Reading an Antibody Interface One Mutation at a Time: NIPSNAP Domain-Containing Protein

The target is the NIPSNAP domain-containing protein from Hyphomicrobiales.

Target sequence: MAIFEMRTYTIRVGLLQDYLNLYHAEGHAIHCRFLGPSVAWFCSEVGELNQVIMIWRYDSHQDREERRERLYADPGWLAFIPKTRAFIERMENRIVKPAFFSPLQ

Starting antibody, heavy-chain and light-chain variable domains: VH: EVQLVESGPSLVKPSQTLSLTCSVTGDSITSDDSNWIRKFPGNKLEFMGYIDSSGRTYYKPSLKSRISITRDTSKNQYFLQLNSVTAEDTATYYCARPYVDEKPKGDYLGYWGQGTSVTVSS VL: DIQMTQTTSSLSASLGDGITISCRASQDIEGQLNWYQQKPDGTVKLLIYYSKFLASGVPSRFSGSGSGTDYSLTISNLEQEDIATYFCQQWVLLPMTFGGGTKLEIK

Predicted complex (target, then binder):
Amino acid sequence: MAIFEMRTYTIRVGLLQDYLNLYHAEGHAIHCRFLGPSVAWFCSEVGELNQVIMIWRYDSHQDREERRERLYADPGWLAFIPKTRAFIERMENRIVKPAFFSPLQ
Amino acid sequence: EVQLVESGPSLVKPSQTLSLTCSVTGDSITSDDSNWIRKFPGNKLEFMGYIDSSGRTYYKPSLKSRISITRDTSKNQYFLQLNSVTAEDTATYYCARPYVDEKPKGDYLGYWGQGTSVTVSS
Amino acid sequence: DIQMTQTTSSLSASLGDGITISCRASQDIEGQLNWYQQKPDGTVKLLIYYSKFLASGVPSRFSGSGSGTDYSLTISNLEQEDIATYFCQQWVLLPMTFGGGTKLEIK
Repeated sequence: MAIFEMRTYTIRVGLLQDYLNLYHAEGHAIHCRFLGPSVAWFCSEVGELNQVIMIWRYDSHQDREERRERLYADPGWLAFIPKTRAFIERMENRIVKPAFFSPLQ
Repeated sequence: EVQLVESGPSLVKPSQTLSLTCSVTGDSITSDDSNWIRKFPGNKLEFMGYIDSSGRTYYKPSLKSRISITRDTSKNQYFLQLNSVTAEDTATYYCARPYVDEKPKGDYLGYWGQGTSVTVSS
Repeated sequence: DIQMTQTTSSLSASLGDGITISCRASQDIEGQLNWYQQKPDGTVKLLIYYSKFLASGVPSRFSGSGSGTDYSLTISNLEQEDIATYFCQQWVLLPMTFGGGTKLEIK
């Protein structure tokens, strides 16, 4: 049964674009190499500001654990992660299953 | 071999400024983050802040109004200043830095000083 | 701030035994957890990084496990040199935070 992980990062005021530029330049390719293509990336427009929302799809909880374990063993990823610490104020994570009528399965 | 040595006074009076030095040998302080951590009586560890390779600082929010971390790259030293101390600042103070080149880069403190005990009392 | 909890503050065990030290985070830290050993003389040494990987020079009788909010350090075949206080630490978000420590005594 496929699962989706919605990750919401609240970025410190004034740093959203700098975070996106850093991630795109240095992290995105590595991230996708291990997790596959992301389902979506959004930035908040109305409501709680300075948020980035990303969605990843996995074949199972075990698949998620295995892909993430390989990601966090990669030297390039480990070199990238520390650069993000000053940007991120809060991280939230939600793992969901698609409803039977969802267009995403 | 990388070594970190803390130095400074062991006794400071309330309302004064605590000033500590971390002397680093075997690694350049501009190669990575330089951290200050303290251990309170009762074994609680607290990260205080760091100065990064470019000289930018991060301070724990609860300390931000009282803390300053600086460095002298020519002496390969970095410093902690903590203003307006009280008895609650009594602790053992450690400097700590990531490993050099022998390990995957990451968020871990491979090198620690021996610690210096600071008591704040009148 | 992310609170790190080590509910066991002190453990007593015999040479040759195995023990497990637990650490719980107040939110998902995604495996970004380190374990440190502080010897009685005050020296601190990194044991485990990213919840599972041994630091260089650390004996294989140390191991780490866990995910999400729940993590463990396991020490097998305890030796006298393992007398120390063990701390977990997260660095998924600033400020980094530490558990309260678990003191290991050998009887």

Every structure here is a computed model, and every change in binding is a prediction, not a measurement. Residues are numbered sequentially along each chain shown, not by an antibody numbering scheme.

1. What happens when a positive charge in one loop becomes greasy and a greasy residue in another becomes negative? The mutations are heavy-chain Lys105 to Met, in CDR-H3, and light-chain Val92 to Glu, in CDR-L3. Lys105 lies against target Ala79, and Val92 against target Met91.
Result: The pair is predicted to weaken binding, so the starting antibody remains the working design. Met105 still touches Ala79 and Glu92 still touches Met91, but light-chain Glu30 now sits near target Glu5, a like charge. A charged Glu92 probably suits the greasy Met91 less well than valine does, though this trial cannot separate the two mutations.

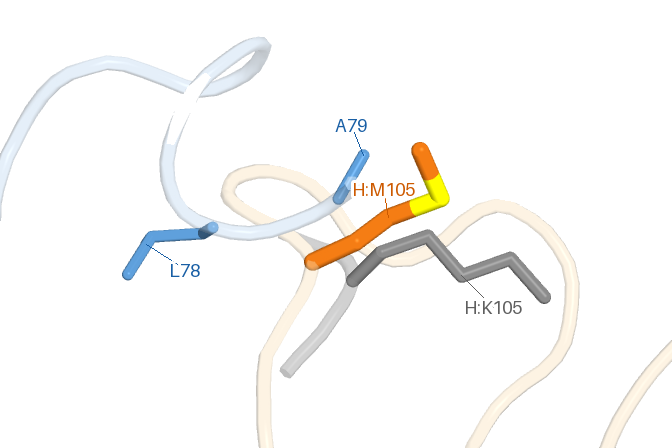
Heavy-chain Lys105 to Met beside target Leu78 and Ala79, with the old side chain gray, the new one orange and the target residues blue. These views use one predicted model apiece and draw its polar contacts as dashes; the discussion ignores those that don't recur across predictions.

2. Can a residue with no steady target contact be given one? The mutation is light-chain Met96 to Tyr, in CDR-L3, which swaps a flexible greasy side chain for a larger aromatic one.
Result: Predicted binding is about the same, and the working design is unchanged. Tyr96 only grazes target Arg85. Around it, light-chain Glu30 gains contact with Tyr72 and Trp91 with Pro82, while heavy-chain Asp107 loses Pro82 and light-chain Tyr50 and Phe53 lose Tyr72 and Ala73. These gains and losses may roughly cancel.

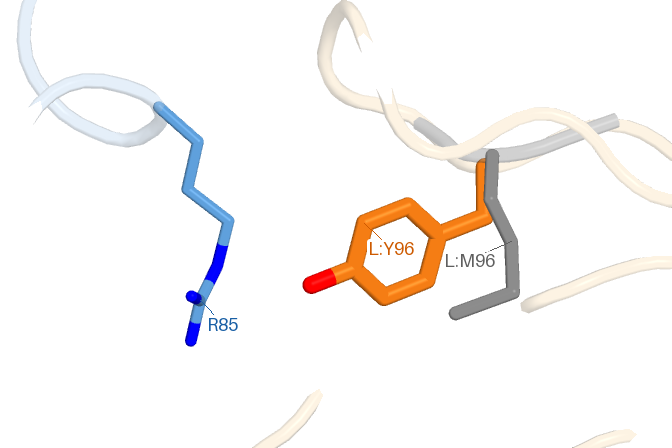
Light-chain Met96 to Tyr, shown with target Arg85.

3. How does the antibody respond when its negative charges are rearranged around target Arg85? Four mutations arrive together: heavy-chain Asp107 to Thr and Leu109 to Ser, both in CDR-H3, with light-chain Gln32 to Glu in CDR-L1 and Trp91 to Asp in CDR-L3. Asp107 touches Pro82 and forms a salt bridge with Arg85. Gln32 hydrogen-bonds to Tyr72 and Arg85, Trp91 lies against Arg85 and bonds to it through its own backbone, and Leu109 has no steady contact.
Result: The set is predicted to strengthen binding and becomes the working design. Glu32 and Asp91 both form salt bridges with Arg85, while Thr107 keeps only its contact with Pro82. Placing acids on the light-chain side of this arginine is a plausible reason, but the four mutations are not tested separately.

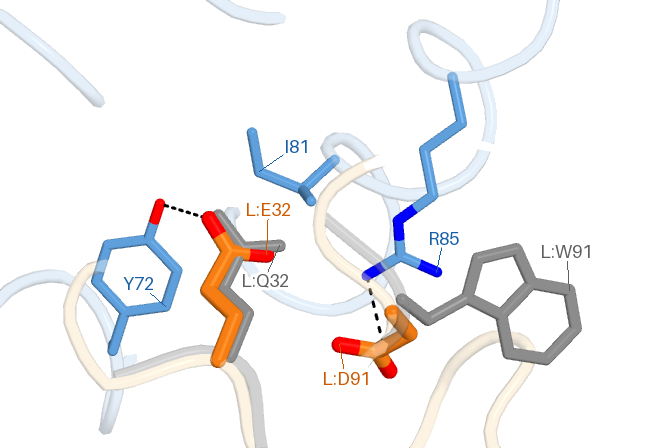
Light-chain Gln32 to Glu and Trp91 to Asp around target Tyr72, Ile81 and Arg85.

4. How much do the side chains around target Tyr72 and Met91 matter? This trial combines heavy-chain Thr107 to Asp, which restores the original residue, with light-chain Tyr50 to Asn and Phe53 to Leu in CDR-L2, and Val92 to Tyr in CDR-L3. Thr107 touches Pro82, Tyr50 touches Tyr72, Phe53 spans Glu69, Tyr72 and Ala73, and Val92 makes slight contact with Arg85 and Met91.
Result: The combination is predicted to weaken binding greatly, and the working design stays. Asp107 and Leu53 have no steady target contact. Asn50 hydrogen-bonds to the backbone of Tyr72, and Tyr92 rests on Met91. The loss of aromatic surface at positions 50 and 53 may contribute, but no single mutation can be blamed.

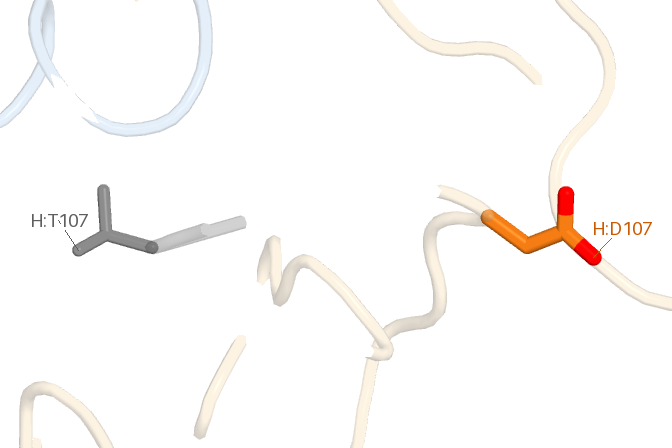
Heavy-chain Thr107 to Asp, with the old binder laid onto the new pose; no target residue is close enough to be drawn.

5. Can a larger aromatic ring make up for a missing charge? The mutations are light-chain Phe53 to Trp and Asp91 to Thr. Phe53 touches Glu69, Tyr72 and Ala73. Asp91 holds Arg85 through a salt bridge, a backbone hydrogen bond and close contact.
Result: Predicted binding is about the same, so the working design is kept. The pose shifts: Trp53 now meets Ala73 and Leu78, while Thr91 only grazes Arg85. Heavy-chain Pro104 gains Pro75 and Leu78, but Thr107 loses Pro82. The larger ring may offset the lost salt bridge, although the paired mutations leave that unproven.

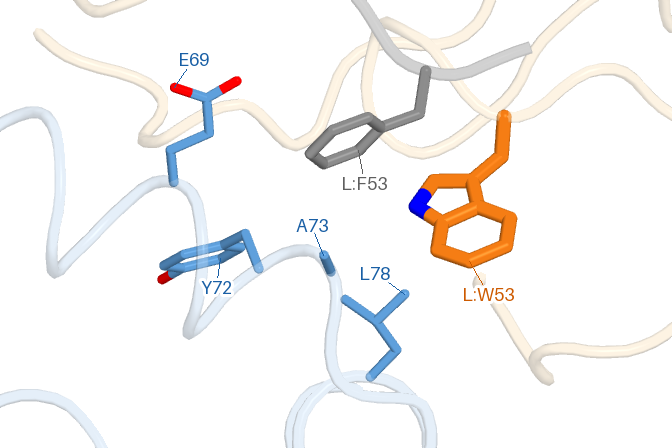
Light-chain Phe53 to Trp among target Glu69, Tyr72, Ala73 and Leu78.

6. Is there a benefit to an aromatic ring beside Arg85 and Ala86? The mutation is light-chain Leu94 to Tyr, in CDR-L3. Leu94 already lies against both target residues.
Result: Tyr94 is predicted to weaken binding, and the working design does not change. It keeps both contacts, and neighbouring Leu93 even gains Ile88. The contacts therefore do not explain the loss; the extra bulk of tyrosine may fit less comfortably here.

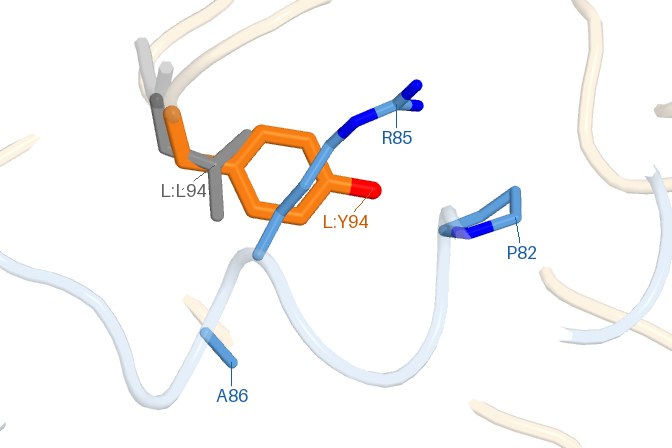
Light-chain Leu94 to Tyr beside target Pro82, Arg85 and Ala86.

7. What does a negative charge do at light-chain position 92 when it is the only change? The mutation is Val92 to Glu, made now in the working design, where Val92 lightly touches Arg85 and Met91.
Result: This single mutation is predicted to weaken binding greatly, so Val92 stays. Glu92 lies against Met91 but forms no salt bridge with Arg85. The likely cost is placing a charged group against a greasy side chain with no partner to repay it.

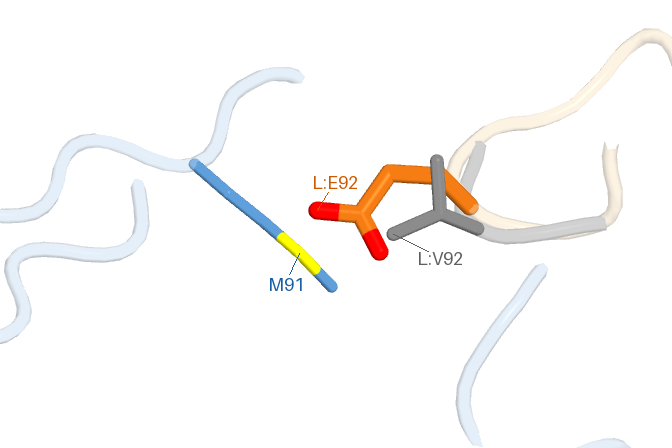
Light-chain Val92 to Glu, shown with target Met91.

8. Does light-chain position 91 need a full charge, or is a polar group of similar size enough? Light-chain Asp91 to Asn is paired with heavy-chain Tyr99 to Trp, in CDR-H3. Asp91 holds Arg85 by salt bridge, backbone hydrogen bond and contact; Tyr99 has no steady target contact.
Result: The pair is predicted to weaken binding, leaving the working design as it was. Asn91 keeps the backbone hydrogen bond but loses the salt bridge, and light-chain Glu30 loses its hydrogen bond to Asn93. Trp99 still makes no steady contact. Losing the charge opposite Arg85 is a reasonable explanation, though Trp99 could also contribute.

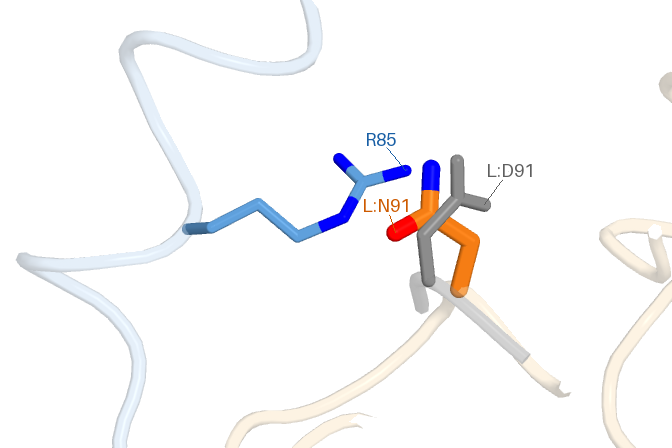
Light-chain Asp91 to Asn facing target Arg85.

9. How much can depend on a proline that makes only slight contact? The mutation is heavy-chain Pro104 to Gly, in CDR-H3. Pro104 lightly touches target Leu78.
Result: Gly104 is predicted to weaken binding greatly, and the working design keeps its proline. The model no longer places the antibody reliably, so no new contacts can be read. Glycine removes the side chain and makes the backbone more flexible, which may leave this loop less well ordered.

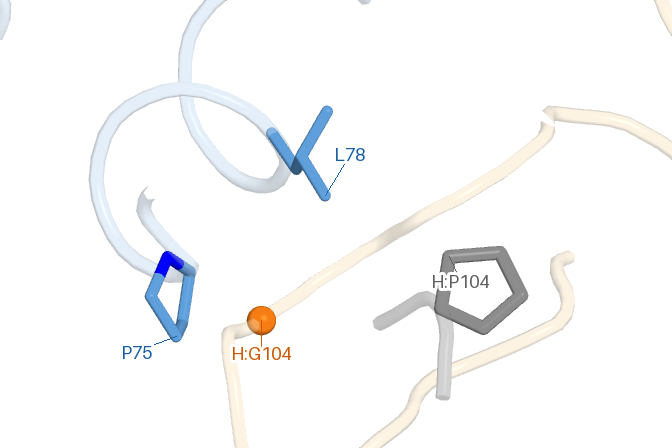
Heavy-chain Pro104 to Gly, with the variant laid onto the earlier design's pose near target Pro75 and Leu78.

10. What happens when four positions around the same helices change at once? The mutations are heavy-chain Pro104 to Phe and light-chain Tyr49 to Met, Phe53 to Val and Leu94 to Glu. Pro104 grazes Leu78, and Tyr49, a framework residue, grazes Tyr72 and Leu78. Phe53 covers Glu69, Tyr72 and Ala73, while Leu94 lies on Arg85 and Ala86.
Result: The set is predicted to weaken binding greatly, and none of it is carried forward. Its pose is too uncertain to assign contacts to the new residues. Shrinking Phe53 removes aromatic surface, one possible factor, but the four effects cannot be separated.

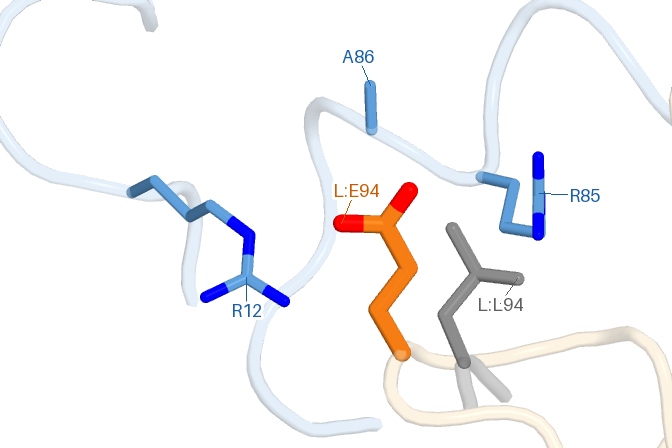
Light-chain Leu94 to Glu near target Arg12, Arg85 and Ala86.

11. Does heavy-chain position 107 gain from a large side chain? The mutation is Thr107 to Tyr, in CDR-H3. Thr107 sits against target Pro82.
Result: Tyr107 is predicted to weaken binding, so Thr107 remains in the working design. The tyrosine touches both Pro82 and Arg85, and light-chain Leu93 gains Ile88, but light-chain Phe53 loses Glu69. More contact at position 107 does not bring a better prediction; the added bulk may disturb the fit elsewhere.

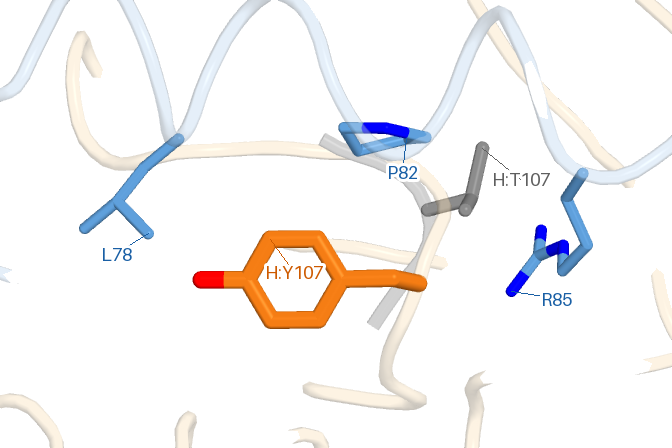
Heavy-chain Thr107 to Tyr near target Leu78, Pro82 and Arg85, with the old binder laid onto the new pose.

12. Can the light chain do without its acid at position 30 and its aromatic ring at position 50? The mutations are Glu30 to Tyr, in CDR-L1, and Tyr50 to Met, in CDR-L2. Glu30 forms salt bridges with Arg7 and Arg68 and a hydrogen bond to Asn93, despite lying near the like-charged Glu5. Tyr50 rests on Tyr72.
Result: Together they are predicted to weaken binding greatly, and the working design is retained. The new pose is not dependable enough to describe contacts. Removing the negative charge that faces two arginines is a likely contributor, but the change at Tyr50 may matter too.

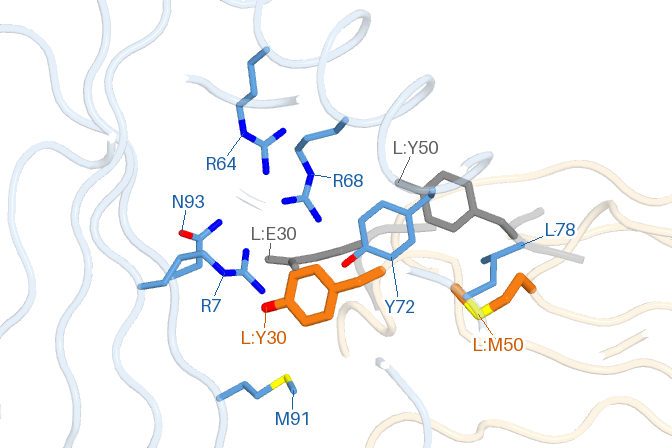
Light-chain Glu30 to Tyr and Tyr50 to Met, with target Arg7, Arg64, Arg68, Tyr72, Leu78, Met91 and Asn93.

13. What can a side chain do where glycine offers none? The mutation is light-chain Gly31 to Phe, in CDR-L1, between Glu30 and Glu32. Gly31 has no steady target contact.
Result: Phe31 is predicted to strengthen binding and joins the working design. It lies against Arg68, Glu69 and Tyr72. The pose shifts, bringing light-chain Asp28 into a salt bridge with Arg64 and heavy-chain Pro104 against Leu78, while Glu30 exchanges its hydrogen bond to Asn93 for one to Tyr72. The new aromatic surface beside Tyr72 is a likely source of the gain.

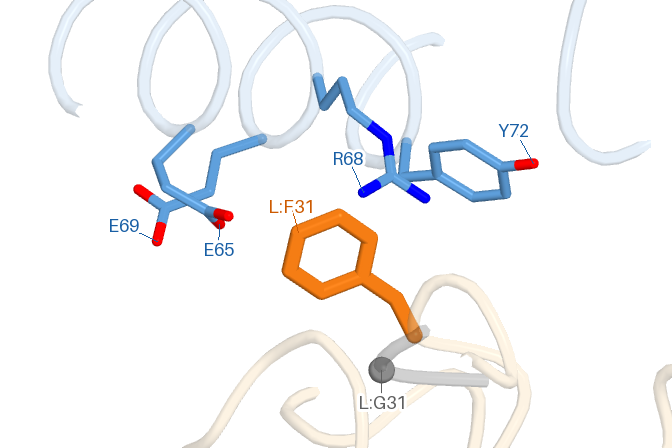
Light-chain Gly31 to Phe among target Glu65, Arg68, Glu69 and Tyr72.

14. Can a polar, non-aromatic side chain replace light-chain Tyr50? The mutation is Tyr50 to Gln. In the shifted pose, Tyr50 touches Leu78 and its side chain hydrogen-bonds to that residue's backbone.
Result: Gln50 is predicted to weaken binding, so Tyr50 stays in the working design. Gln50 still touches Leu78 but loses the hydrogen bond. Nearby, Glu32 gives up its contact with Tyr72 and its salt bridge with Arg85, gaining only Ile81, while Leu94 gains Arg85. Glutamine lacks the aromatic ring, which may be what helps hold this region together.

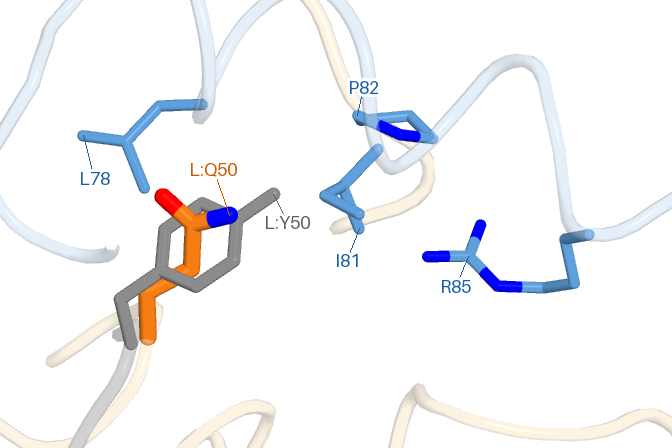
Light-chain Tyr50 to Gln near target Leu78, Ile81, Pro82 and Arg85.

15. What if the proline at heavy-chain position 104 becomes a long, positively charged residue? Pro104 to Arg is paired with heavy-chain Tyr58 to Phe, in CDR-H2. Pro104 touches Leu78, and Tyr58 only grazes Arg12.
Result: The pair is predicted to strengthen binding and is carried forward. Arg104 makes only slight contact with Pro75 and Leu78, and Phe58 still just grazes Arg12. Heavy-chain Lys105 gains Pro75 and Ala79, and light-chain Tyr50 gains Tyr72 while losing its hydrogen bond to Leu78. Heavy-chain Thr107 loses a hydrogen bond to Arg85. The direct contacts do not clearly explain the gain, and the two mutations are not separated.

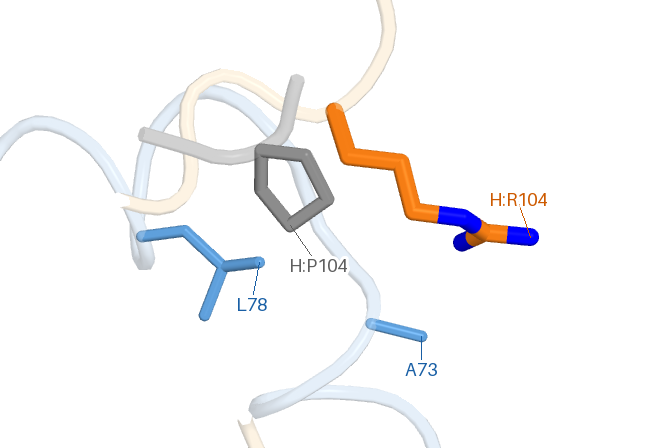
Heavy-chain Pro104 to Arg, shown with target Ala73 and Leu78.

16. Do small additions at two lightly used positions help? The mutations are heavy-chain Gly106 to Ala, in CDR-H3, and light-chain Met96 to Tyr, now tried in the current working design. Gly106 grazes Leu78, and Met96 has no steady target contact.
Result: Predicted binding is about the same, and neither mutation is kept. Ala106 settles against Leu78 and Tyr96 against Arg85, but heavy-chain Lys105 loses Ala79. That loss may offset the new contacts.

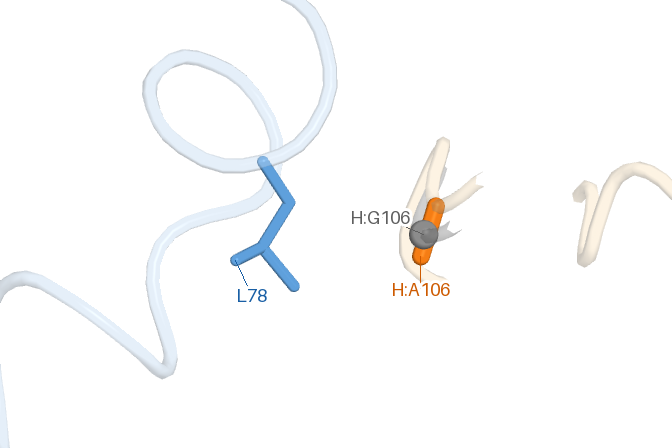
Heavy-chain Gly106 to Ala beside target Leu78.

The best design overall is the one reached in trial 15. It carries heavy-chain Phe58, Arg104, Thr107 and Ser109, and light-chain Phe31, Glu32 and Asp91. Its binding is predicted to be far stronger than that of the starting antibody.

Final antibody, heavy-chain and light-chain variable domains: VH: EVQLVESGPSLVKPSQTLSLTCSVTGDSITSDDSNWIRKFPGNKLEFMGYIDSSGRTFYKPSLKSRISITRDTSKNQYFLQLNSVTAEDTATYYCARPYVDEKRKGTYSGYWGQGTSVTVSS VL: DIQMTQTTSSLSASLGDGITISCRASQDIEFELNWYQQKPDGTVKLLIYYSKFLASGVPSRFSGSGSGTDYSLTISNLEQEDIATYFCQQDVLLPMTFGGGTKLEIK

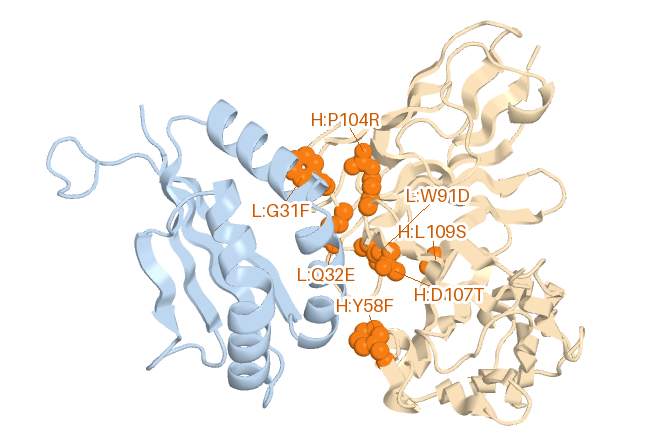
The whole final complex, with the target pale blue, the binder pale orange, and the side chains that differ from the start as orange spheres.

What this target wants from a binder

The predictions favor a light chain that answers the target's arginines with acids. In the final model, light-chain Asp28 pairs with Arg64, Glu30 with Arg7 and Arg68, and Glu32 and Asp91 with Arg85. The support for each is uneven. Glu30 is replaced only alongside Tyr50, and Asp91 gives way to threonine without a predicted loss when Phe53 becomes tryptophan.

Beside those charges, the predictions favor aromatic side chains around Tyr72, Ala73 and Leu78. Phe31 has the clearest support, since it is tested alone. Tyr50 also looks worth keeping: glutamine alone is worse, and asparagine and methionine appear only in losing combinations. At position 53, phenylalanine or tryptophan seems suitable, while the smaller leucine and valine appear only in sets that fare much worse.

Near Met91, keep light-chain position 92 small and greasy, and above all avoid glutamate. Leucine is preferred to tyrosine at position 94. Tyrosine at position 96 brings no predicted benefit in either trial.

On the heavy chain, avoid glycine at position 104. Arginine is promising there, but only in company with Phe58. At position 107, threonine is favored over tyrosine, while its advantage over aspartate rests on combined mutations. The broader lesson is that an added contact is not automatically a gain: the predictions favor side chains whose charge and size suit their neighbours without costing contacts elsewhere.